# Nanobody mutants against an Acidobacteriota putative pre-16S rRNA nuclease

Target, the putative pre-16S rRNA nuclease: MMGLDVGSKTIGVAVSDLLGYTAQGLQTIRRQNKRKDFESLAALIRDYSVREIIVGYPLQMSGAEGTQASKMQDFAEELRRKFKLPVHLWDERLSSAEANRVLRDSEMSIKRRGEVVDRLAAVLILQSFMRHRESQQR

Starting nanobody, numbered sequentially along the chain: EVQLQESGGGLVQAGGSLRLSCAASGSTSSILYTGWYRQAPGKQREVVAVIEYDGYTMYVDSVKGRFTISRDNAKNTVYLQMNSLKPEDTAVYYCNVLTVLDLDRPEWGKGTLVTVSS

In silico complex, binder last:
Amino acid sequence: MMGLDVGSKTIGVAVSDLLGYTAQGLQTIRRQNKRKDFESLAALIRDYSVREIIVGYPLQMSGAEGTQASKMQDFAEELRRKFKLPVHLWDERLSSAEANRVLRDSEMSIKRRGEVVDRLAAVLILQSFMRHRESQQR
Amino acid sequence: EVQLQESGGGLVQAGGSLRLSCAASGSTSSILYTGWYRQAPGKQREVVAVIEYDGYTMYVDSVKGRFTISRDNAKNTVYLQMNSLKPEDTAVYYCNVLTVLDLDRPEWGKGTLVTVSS
Repeated sequence: MMGLDVGSKTIGVAVSDLLGYTAQGLQTIRRQNKRKDFESLAALIRDYSVREIIVGYPLQMSGAEGTQASKMQDFAEELRRKFKLPVHLWDERLSSAEANRVLRDSEMSIKRRGEVVDRLAAVLILQSFMRHRESQQR
Repeated sequence: EVQLQESGGGLVQAGGSLRLSCAASGSTSSILYTGWYRQAPGKQREVVAVIEYDGYTMYVDSVKGRFTISRDNAKNTVYLQMNSLKPEDTAVYYCNVLTVLDLDRPEWGKGTLVTVSS
């Protein structure tokens, strides 16, 4: 599995083990354009034998879906079309809050936090999804 | 930085039990999860059980009901209790951790050998 934290300037990337129990971060993609971004994703999908993709889905705390949520739905559909893989939208609100708490408790510089936050968010998105899937298999 | 030391491996008859320990030292508050993995000769290393920072546990199907992962925070130690052992459980067992300080590189122990005789 691959987890994505899609931002305007970067894409945080994480991958799971083959059985979908543990996650680790990969290099963050610096966004350029759709073609180059998808070429970078294609390489990672091939190199890690990715069979499904989880995309963080930003939902406002009021429950209102904004323009950002609609953009993520479009992005997910483009991924499905391009890679012909299952793509799941996953609520990132809890994972984003956890990432911020972890980084706030660290002594990392503001610059260092910026370099790590996208990967940490992607790891937490993927971990949250795997936990949910495992709990459904009881 | 986190250092790991496994212990508790050995030779056991089928149906027997062992408890593995993974003692962690260093920056242990940065750990997101601890995993137990195993590697049989000629095979890839595979996950066995995981305990997350908040205590949530996951197991592969082949060990559910037989293995229990647990954590003693006072000792910074994660355990794998292995019951009803089978010859198929024979492998080198490794623990690892993922930390927020190095998200793209889990830290690995050196491994402990478990041999289950029939």

All structures and binding effects here were predicted by computation, and none was measured.

## V50M/Y56L/L101F

In CDR2, Val50 packed on target Tyr21 and Thr22, and Tyr56 hydrogen-bonded to target Arg131 and Glu134. CDR3 Leu101 made a backbone hydrogen bond to target Arg112. Predicted binding with V50M/Y56L/L101F worsened sharply relative to the starting design, the initial baseline. No reliable complex emerged, leaving the cause unclear.

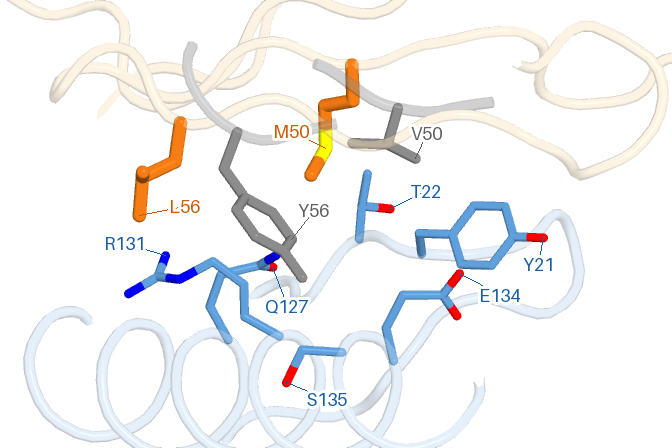
Y56L and V50M near target Tyr21, Thr22, Arg131 and Glu134, with old side chains gray, new ones orange and target residues blue. Dashes in these pictures mark polar contacts in a single prediction; only those that persist from model to model count as bonds in the text.

## E52K/L98W/L101S

CDR2 Glu52 formed a salt bridge with target Arg131, while CDR3 Leu98 and Leu101 contacted target Gln24 and Arg112, respectively. The E52K/L98W/L101S mutant was predicted to be a far worse binder than the baseline. Its placement was uncertain, though lysine facing Arg131 could have turned attraction into repulsion.

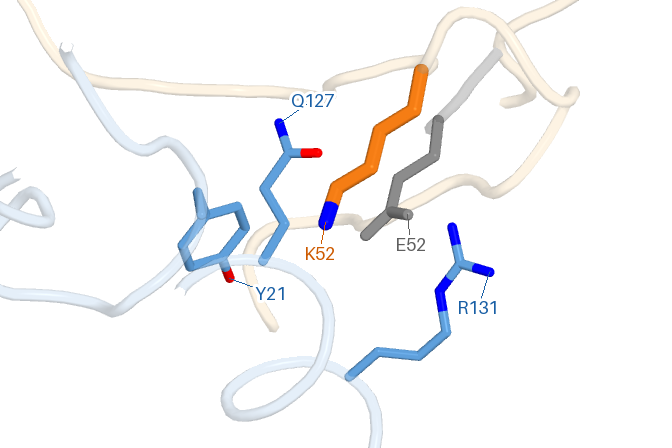
E52K with target Tyr21, Gln127 and Arg131.

## E52A/Y53D/L103W

Beside Glu52 and its salt bridge, Tyr53 hydrogen-bonded to target Glu98. CDR3 Leu103 paired backbones with target Gly25 and packed on target Arg119 and Leu120. The E52A/Y53D/L103W change greatly decreased computed affinity. There was no dependable pose; a lost salt bridge, an acid facing Glu98 and tryptophan's bulk were all plausible causes.

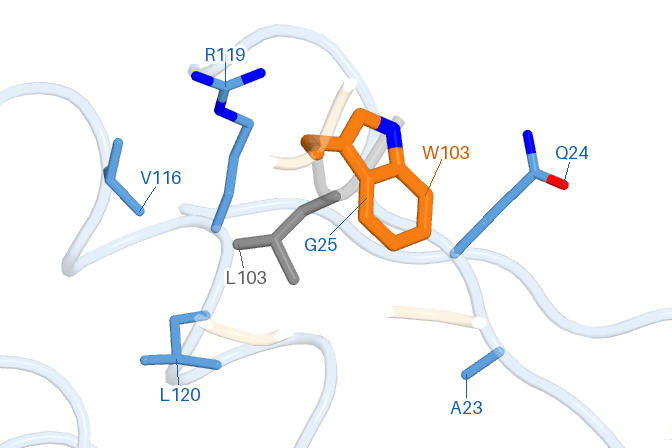
L103W laid onto the earlier pose, near target Gly25, Arg119 and Leu120.

## T57D/Y59V/L98F

In CDR2, Thr57 grazed target Glu134, and the Tyr59 backbone hydrogen-bonded to target Tyr21. Leu98 rested on target Gln24. T57D/Y59V/L98F was expected to lower affinity greatly. The mutant could not be placed convincingly, so its contacts offered no explanation.

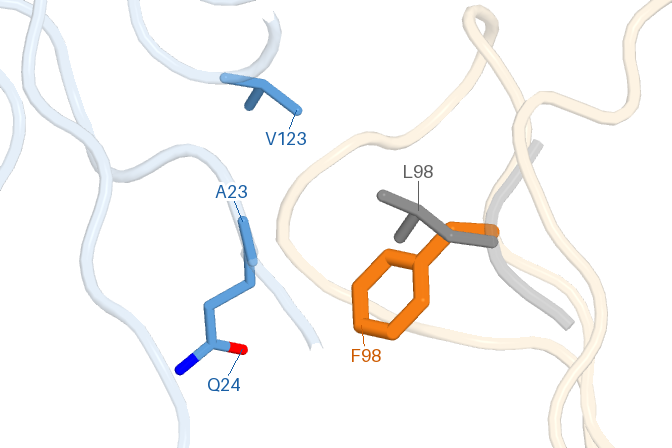
L98F with target Ala23, Gln24 and Val123.

## Y56F/Y59I/L103I

Tyr56 hydrogen-bonded to target Arg131 and Glu134, Tyr59 to target Tyr21, and Leu103 lay against target Gly25, Arg119 and Leu120. The predicted outcome of Y56F/Y59I/L103I was essentially no change, and the baseline was kept. Ile103 preserved leucine's contacts and Phe56 still packed on Arg131, but the hydrogen bonds from positions 56 and 59 disappeared. This suggested that they were dispensable here.

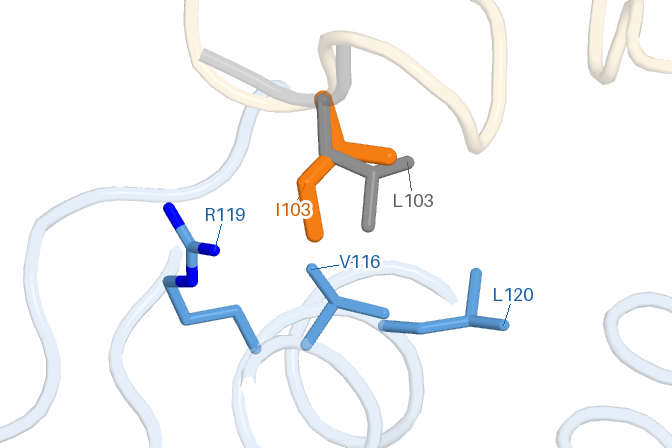
L103I with target Val116, Arg119 and Leu120.

## L32D/Y53S/Y59D

CDR1 Leu32 packed on target Leu120, while Tyr53 and Tyr59 bonded to target Glu98 and Tyr21, respectively. With L32D/Y53S/Y59D, modelled binding got much worse. No trustworthy pose was found, but placing a charge against hydrophobic Leu120 may have been costly.

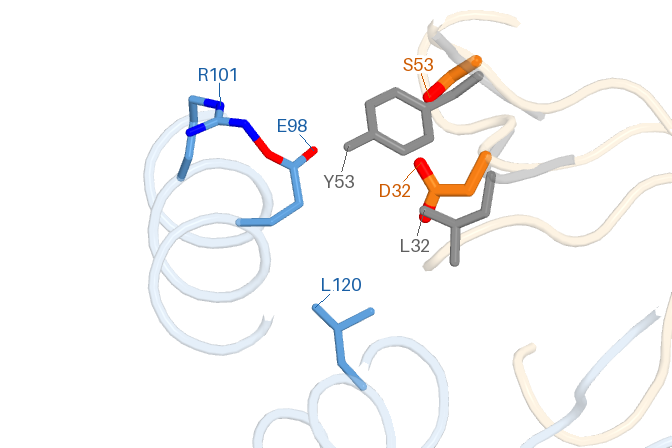
L32D and Y53S laid onto the earlier pose, near target Glu98, Arg101 and Leu120.

## Y56E/M58G/D104E

Tyr56 contacted target Arg131 and Glu134, CDR2 Met58 packed on target Tyr21 and Glu134, and CDR3 Asp104 brushed target Gln24, Gly25 and Arg119. Predicted binding with Y56E/M58G/D104E worsened greatly. The complex was poorly defined; removing both the Tyr56 ring and the Met58 side chain may have cost too much packing.

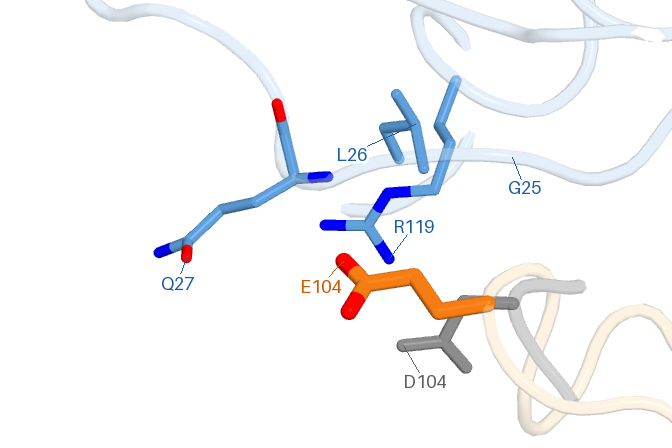
D104E with target Gly25, Leu26, Gln27 and Arg119.

## Y33K/V100M

CDR1 Tyr33 packed on target Thr22 and hydrogen-bonded to the target's Ala23 backbone. CDR3 Val100 touched target Leu120. The Y33K/V100M mutant was a worse predicted binder than the baseline. Lys33 hydrogen-bonded to target Thr22, Ala23 and Gln127, while Met100 moved to target Val102 and Ser106. The added polar contacts perhaps failed to repay the lost Leu120 packing.

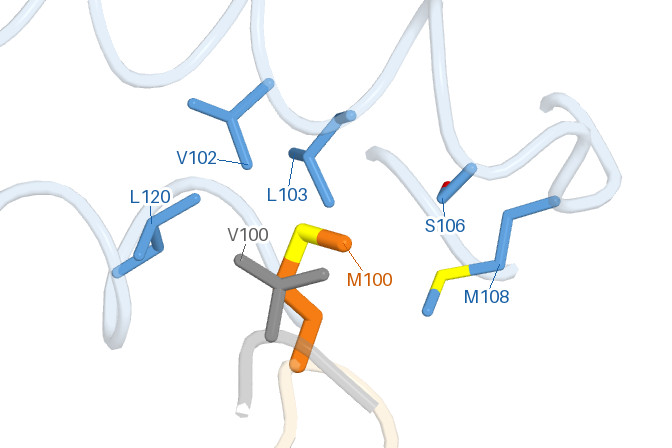
V100M with target Val102, Ser106, Met108 and Leu120.

## Y33R/M58R

Tyr33 contacted target Thr22 and Ala23, and Met58 lay against target Tyr21 and Glu134. The Y33R/M58R change increased computed affinity, and this mutant became the baseline. Arg33 kept tyrosine's contacts. Arg58 retained methionine's packing and added a hydrogen bond to the Tyr21 backbone and a salt bridge with Glu134. Its long chain and charged tip probably suited this site, despite the nearby positive charge of target Arg131.

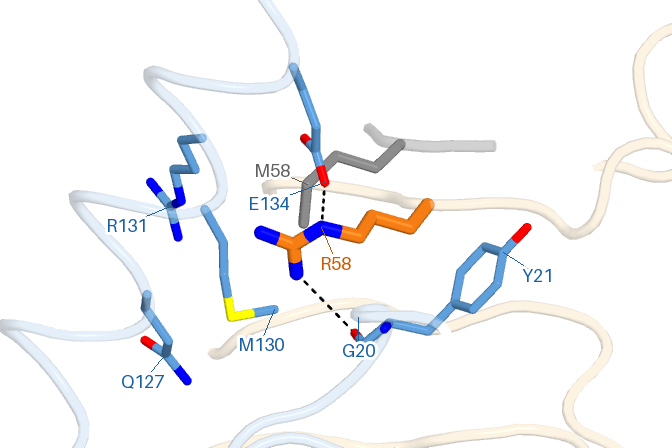
M58R with target Tyr21, Met130, Arg131 and Glu134.

## E52D/Y53R/L103A

Glu52 contacted target Gln127 and Arg131, Tyr53 touched target Glu98 and Val102, and Leu103 packed on target Arg119 and Leu120. E52D/Y53R/L103A was expected to lower affinity. Asp52 kept the Arg131 salt bridge but lost Gln127, Arg53 retained only Val102, and Ala103 no longer reached Leu120. Binder Arg58 also lost its salt bridge. The shorter side chains at 52 and 103 may have loosened the fit.

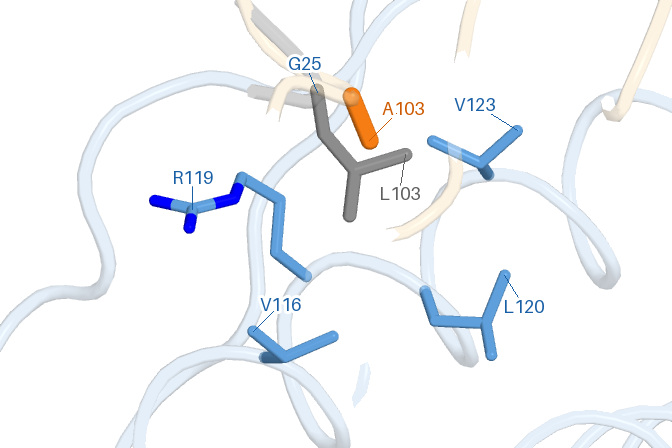
L103A with target Gly25, Arg119 and Leu120.

## L32V/R33Q/R58N

Leu32 packed on target Leu120, Arg33 contacted target Thr22 and Ala23, and Arg58 bonded to target Tyr21 and Glu134. The predicted outcome of L32V/R33Q/R58N was a loss. Gln33 gained a hydrogen bond to target Gln127, but Val32 only skimmed Leu120, and Asn58 packed without either of arginine's bonds. Reduced reach and the missing charge were plausible causes.

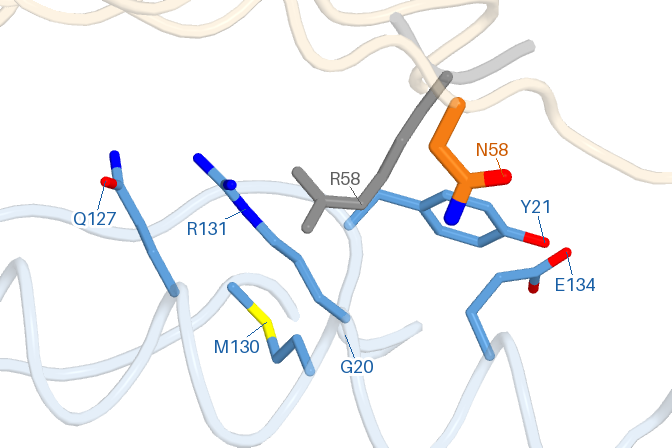
R58N with target Tyr21, Arg131 and Glu134.

## R58N/V100I

Arg58 spanned target Tyr21 and Glu134, while Val100 nestled among target Leu103, Met108 and Leu120. With R58N/V100I, modelled binding got worse. Asn58 retained only Tyr21 packing, Ile100 touched only Met108, and binder Lys64 approached the like-charged target Arg138. The loss shared by both Asn58 mutants supported a role for the Glu134 salt bridge, without isolating it.

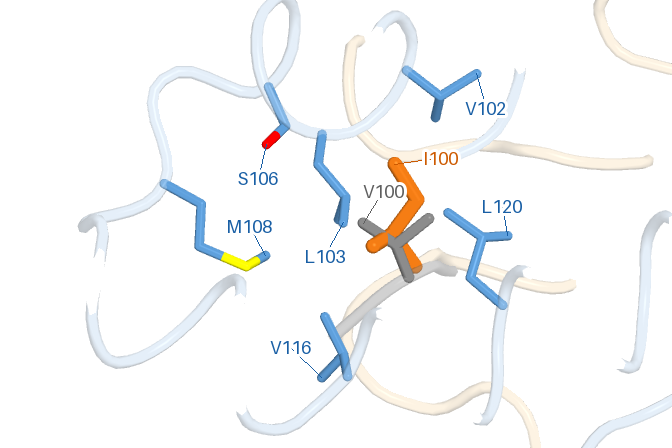
V100I with target Leu103, Met108 and Leu120.

## Y56F/Y59F/L103G

Tyr56 contacted target Arg131 and Glu134, Tyr59 grazed target Tyr21, and Leu103 lay against target Gly25, Arg119 and Leu120. Predicted binding with Y56F/Y59F/L103G worsened drastically, with no credible pose. Since Phe56 had been tolerated earlier, suspicion fell on Gly103, which removed a packing side chain and added backbone flexibility.

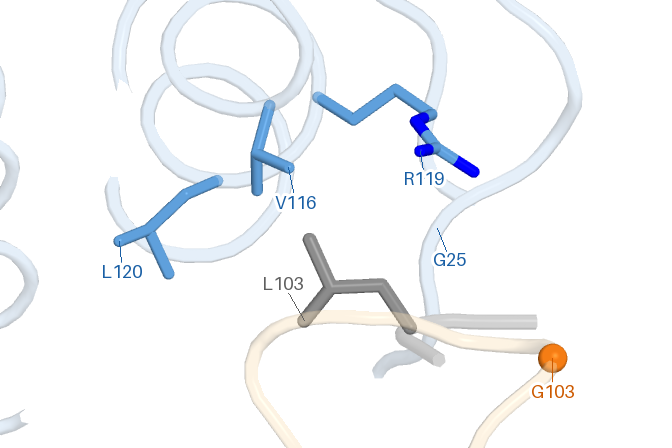
L103G laid onto the earlier pose, near target Gly25, Arg119 and Leu120.

## R33T/D54N/D104N

Arg33 contacted target Thr22 and Ala23. CDR2 Asp54 formed a salt bridge with target Arg131 but sat near acidic target Glu98, and Asp104 skimmed target Gln24 and Gly25. The R33T/D54N/D104N mutant was a better predicted binder than the baseline and replaced it.

Thr33 hydrogen-bonded to target Gln127, and neutral Asn54 gave up both the salt bridge and the repulsion. Asn104 hydrogen-bonded to target Gln24, Leu26 and Arg119. Unlike aspartate, its amide can donate hydrogen bonds, which may have helped anchor CDR3 along the target's strand.

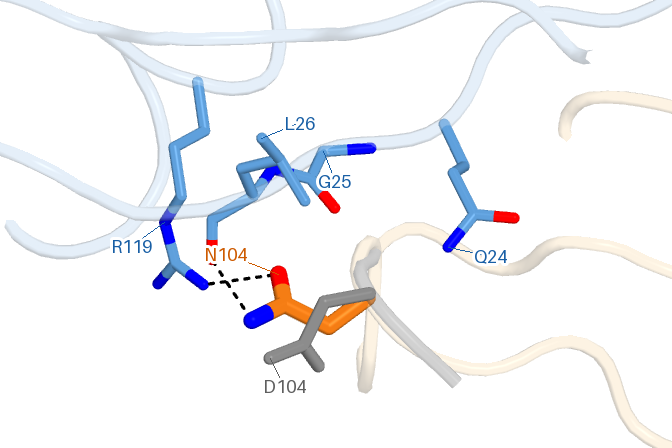
D104N with target Gln24, Gly25, Leu26 and Arg119.

## S29F/E52D/Y56L

CDR1 Ser29 lightly touched target Asp105 and Ser106, Glu52 contacted target Gln127 and Arg131, and Tyr56 contacted target Arg131 and Glu134. The S29F/E52D/Y56L change greatly decreased computed affinity. Phe29 made only glancing contacts, Asp52 lost Gln127, and Leu56 lost the Glu134 hydrogen bond. Binder Asn104 also released target Gln24 and Leu26, suggesting a disturbance beyond the mutated sites.

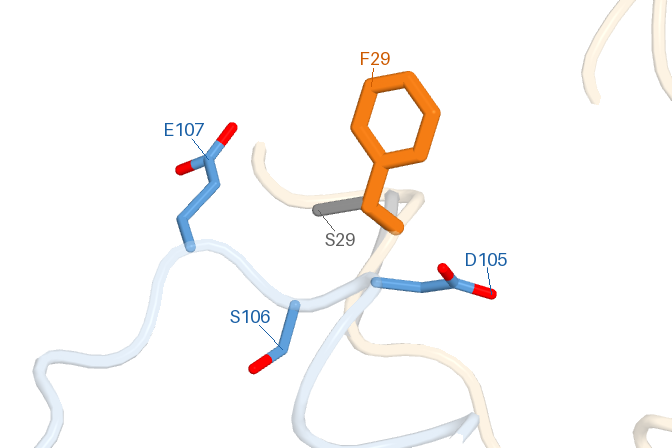
S29F with target Asp105, Ser106 and Glu107.

## L32F/L103A

Leu32 packed on target Val102 and Leu120, and Leu103 on target Arg119 and Leu120. L32F/L103A was expected to lower affinity sharply. Phe32 exchanged Val102 for target Val123. Ala103 kept its backbone bond to target Gly25 but lost its packing, and neighboring Asn104 lost its hydrogen bonds. A sizeable aliphatic side chain at 103 probably helped hold this loop in place.

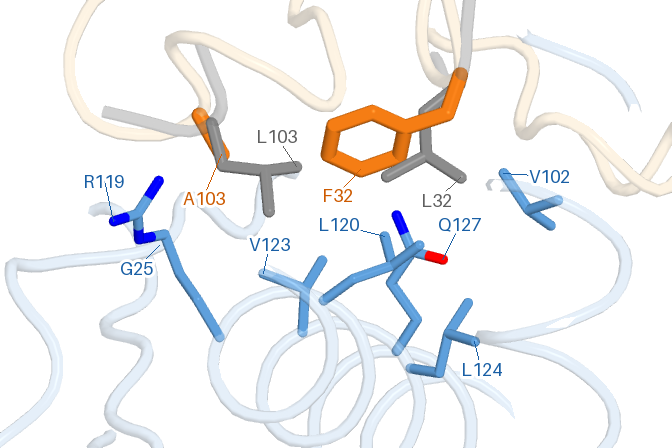
L32F and L103A with target Gly25, Val102, Arg119, Leu120 and Val123.

## S30G/T33Y/Y53R

CDR1 Ser30 had no stable target contact, Thr33 hydrogen-bonded to target Gln127, and Tyr53 packed on target Val102 and hydrogen-bonded to target Asp105. The predicted outcome of S30G/T33Y/Y53R was an improvement, making it the baseline.

Gly30 brushed target Ser106, and the restored Tyr33 packed on target Thr22. Arg53 kept the Val102 packing and formed a salt bridge with Asp105. That bridge, absent from the earlier E52D/Y53R/L103A mutant, may have contributed to the gain.

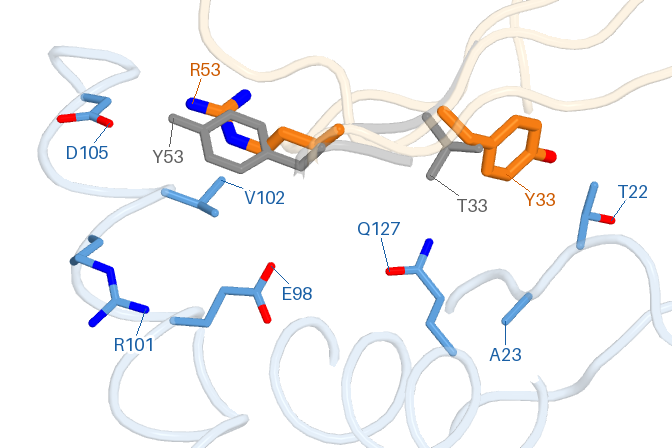
Y53R and T33Y with target Thr22, Val102, Asp105 and Gln127.

## G30L/R58Q/N104V

Gly30 grazed target Ser106, Arg58 engaged target Tyr21, Met130 and Glu134, and Asn104 bonded to target Gln24, Leu26 and Arg119. With G30L/R58Q/N104V, modelled binding got far worse, and the baseline stood. Leu30 packed on Ser106, but Gln58 lost the salt bridge and Tyr21 hydrogen bond, and Val104 kept only the backbone bond to Gln24 and some Arg119 packing. Weakening both polar anchors probably outweighed the added packing.

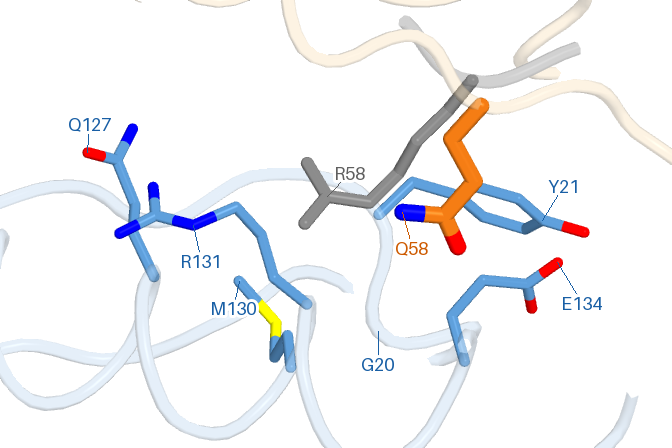
R58Q with target Tyr21, Met130, Arg131 and Glu134.

## What the predictions favored

The best design carried S30G/Y53R/D54N/M58R/D104N, with position 33 back at tyrosine. It was predicted to bind far better than the start, with a confidently modelled interface.

Its sequence: EVQLQESGGGLVQAGGSLRLSCAASGSTSGILYTGWYRQAPGKQREVVAVIERNGYTRYVDSVKGRFTISRDNAKNTVYLQMNSLKPEDTAVYYCNVLTVLDLNRPEWGKGTLVTVSS

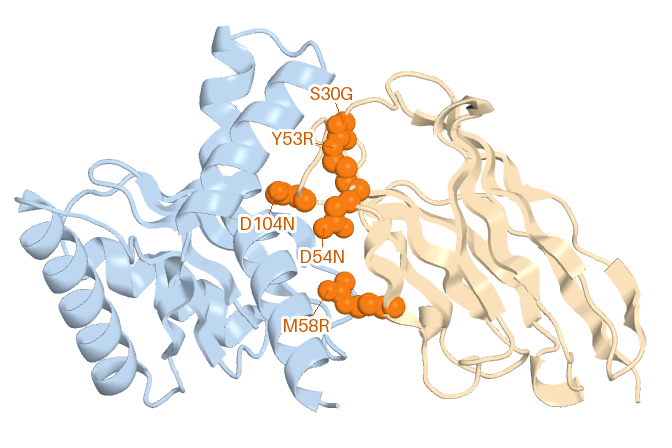
The whole complex, with the target pale blue, the binder pale orange and side chains that differ from the start as orange spheres.

Every mutant combined mutations, so preferences at single positions remained inferences. The predictions favored aliphatic packing around target Leu120, supplied by binder Leu32, Val100 and leucine or isoleucine at 103. Next to this patch, they favored backbone pairing with target Gly25 and an asparagine at 104 bonding to target Gln24, Leu26 and Arg119.

In CDR2, they favored long, complementary charged side chains: Glu52 for target Arg131, Arg53 for target Asp105, and Arg58 for target Glu134, with Arg58 also bonding to the target's Tyr21 backbone. An aromatic ring at 56 suited target Arg131. Position 33 was more permissive, with tyrosine, arginine and threonine each appearing in improved mutants.

The predictions argued against very small or very bulky residues at 103, aromatics at 98, and replacing Leu32 or Val100. They also disfavored shortening Glu52 or reversing its charge, and giving up Arg58 or Asn104.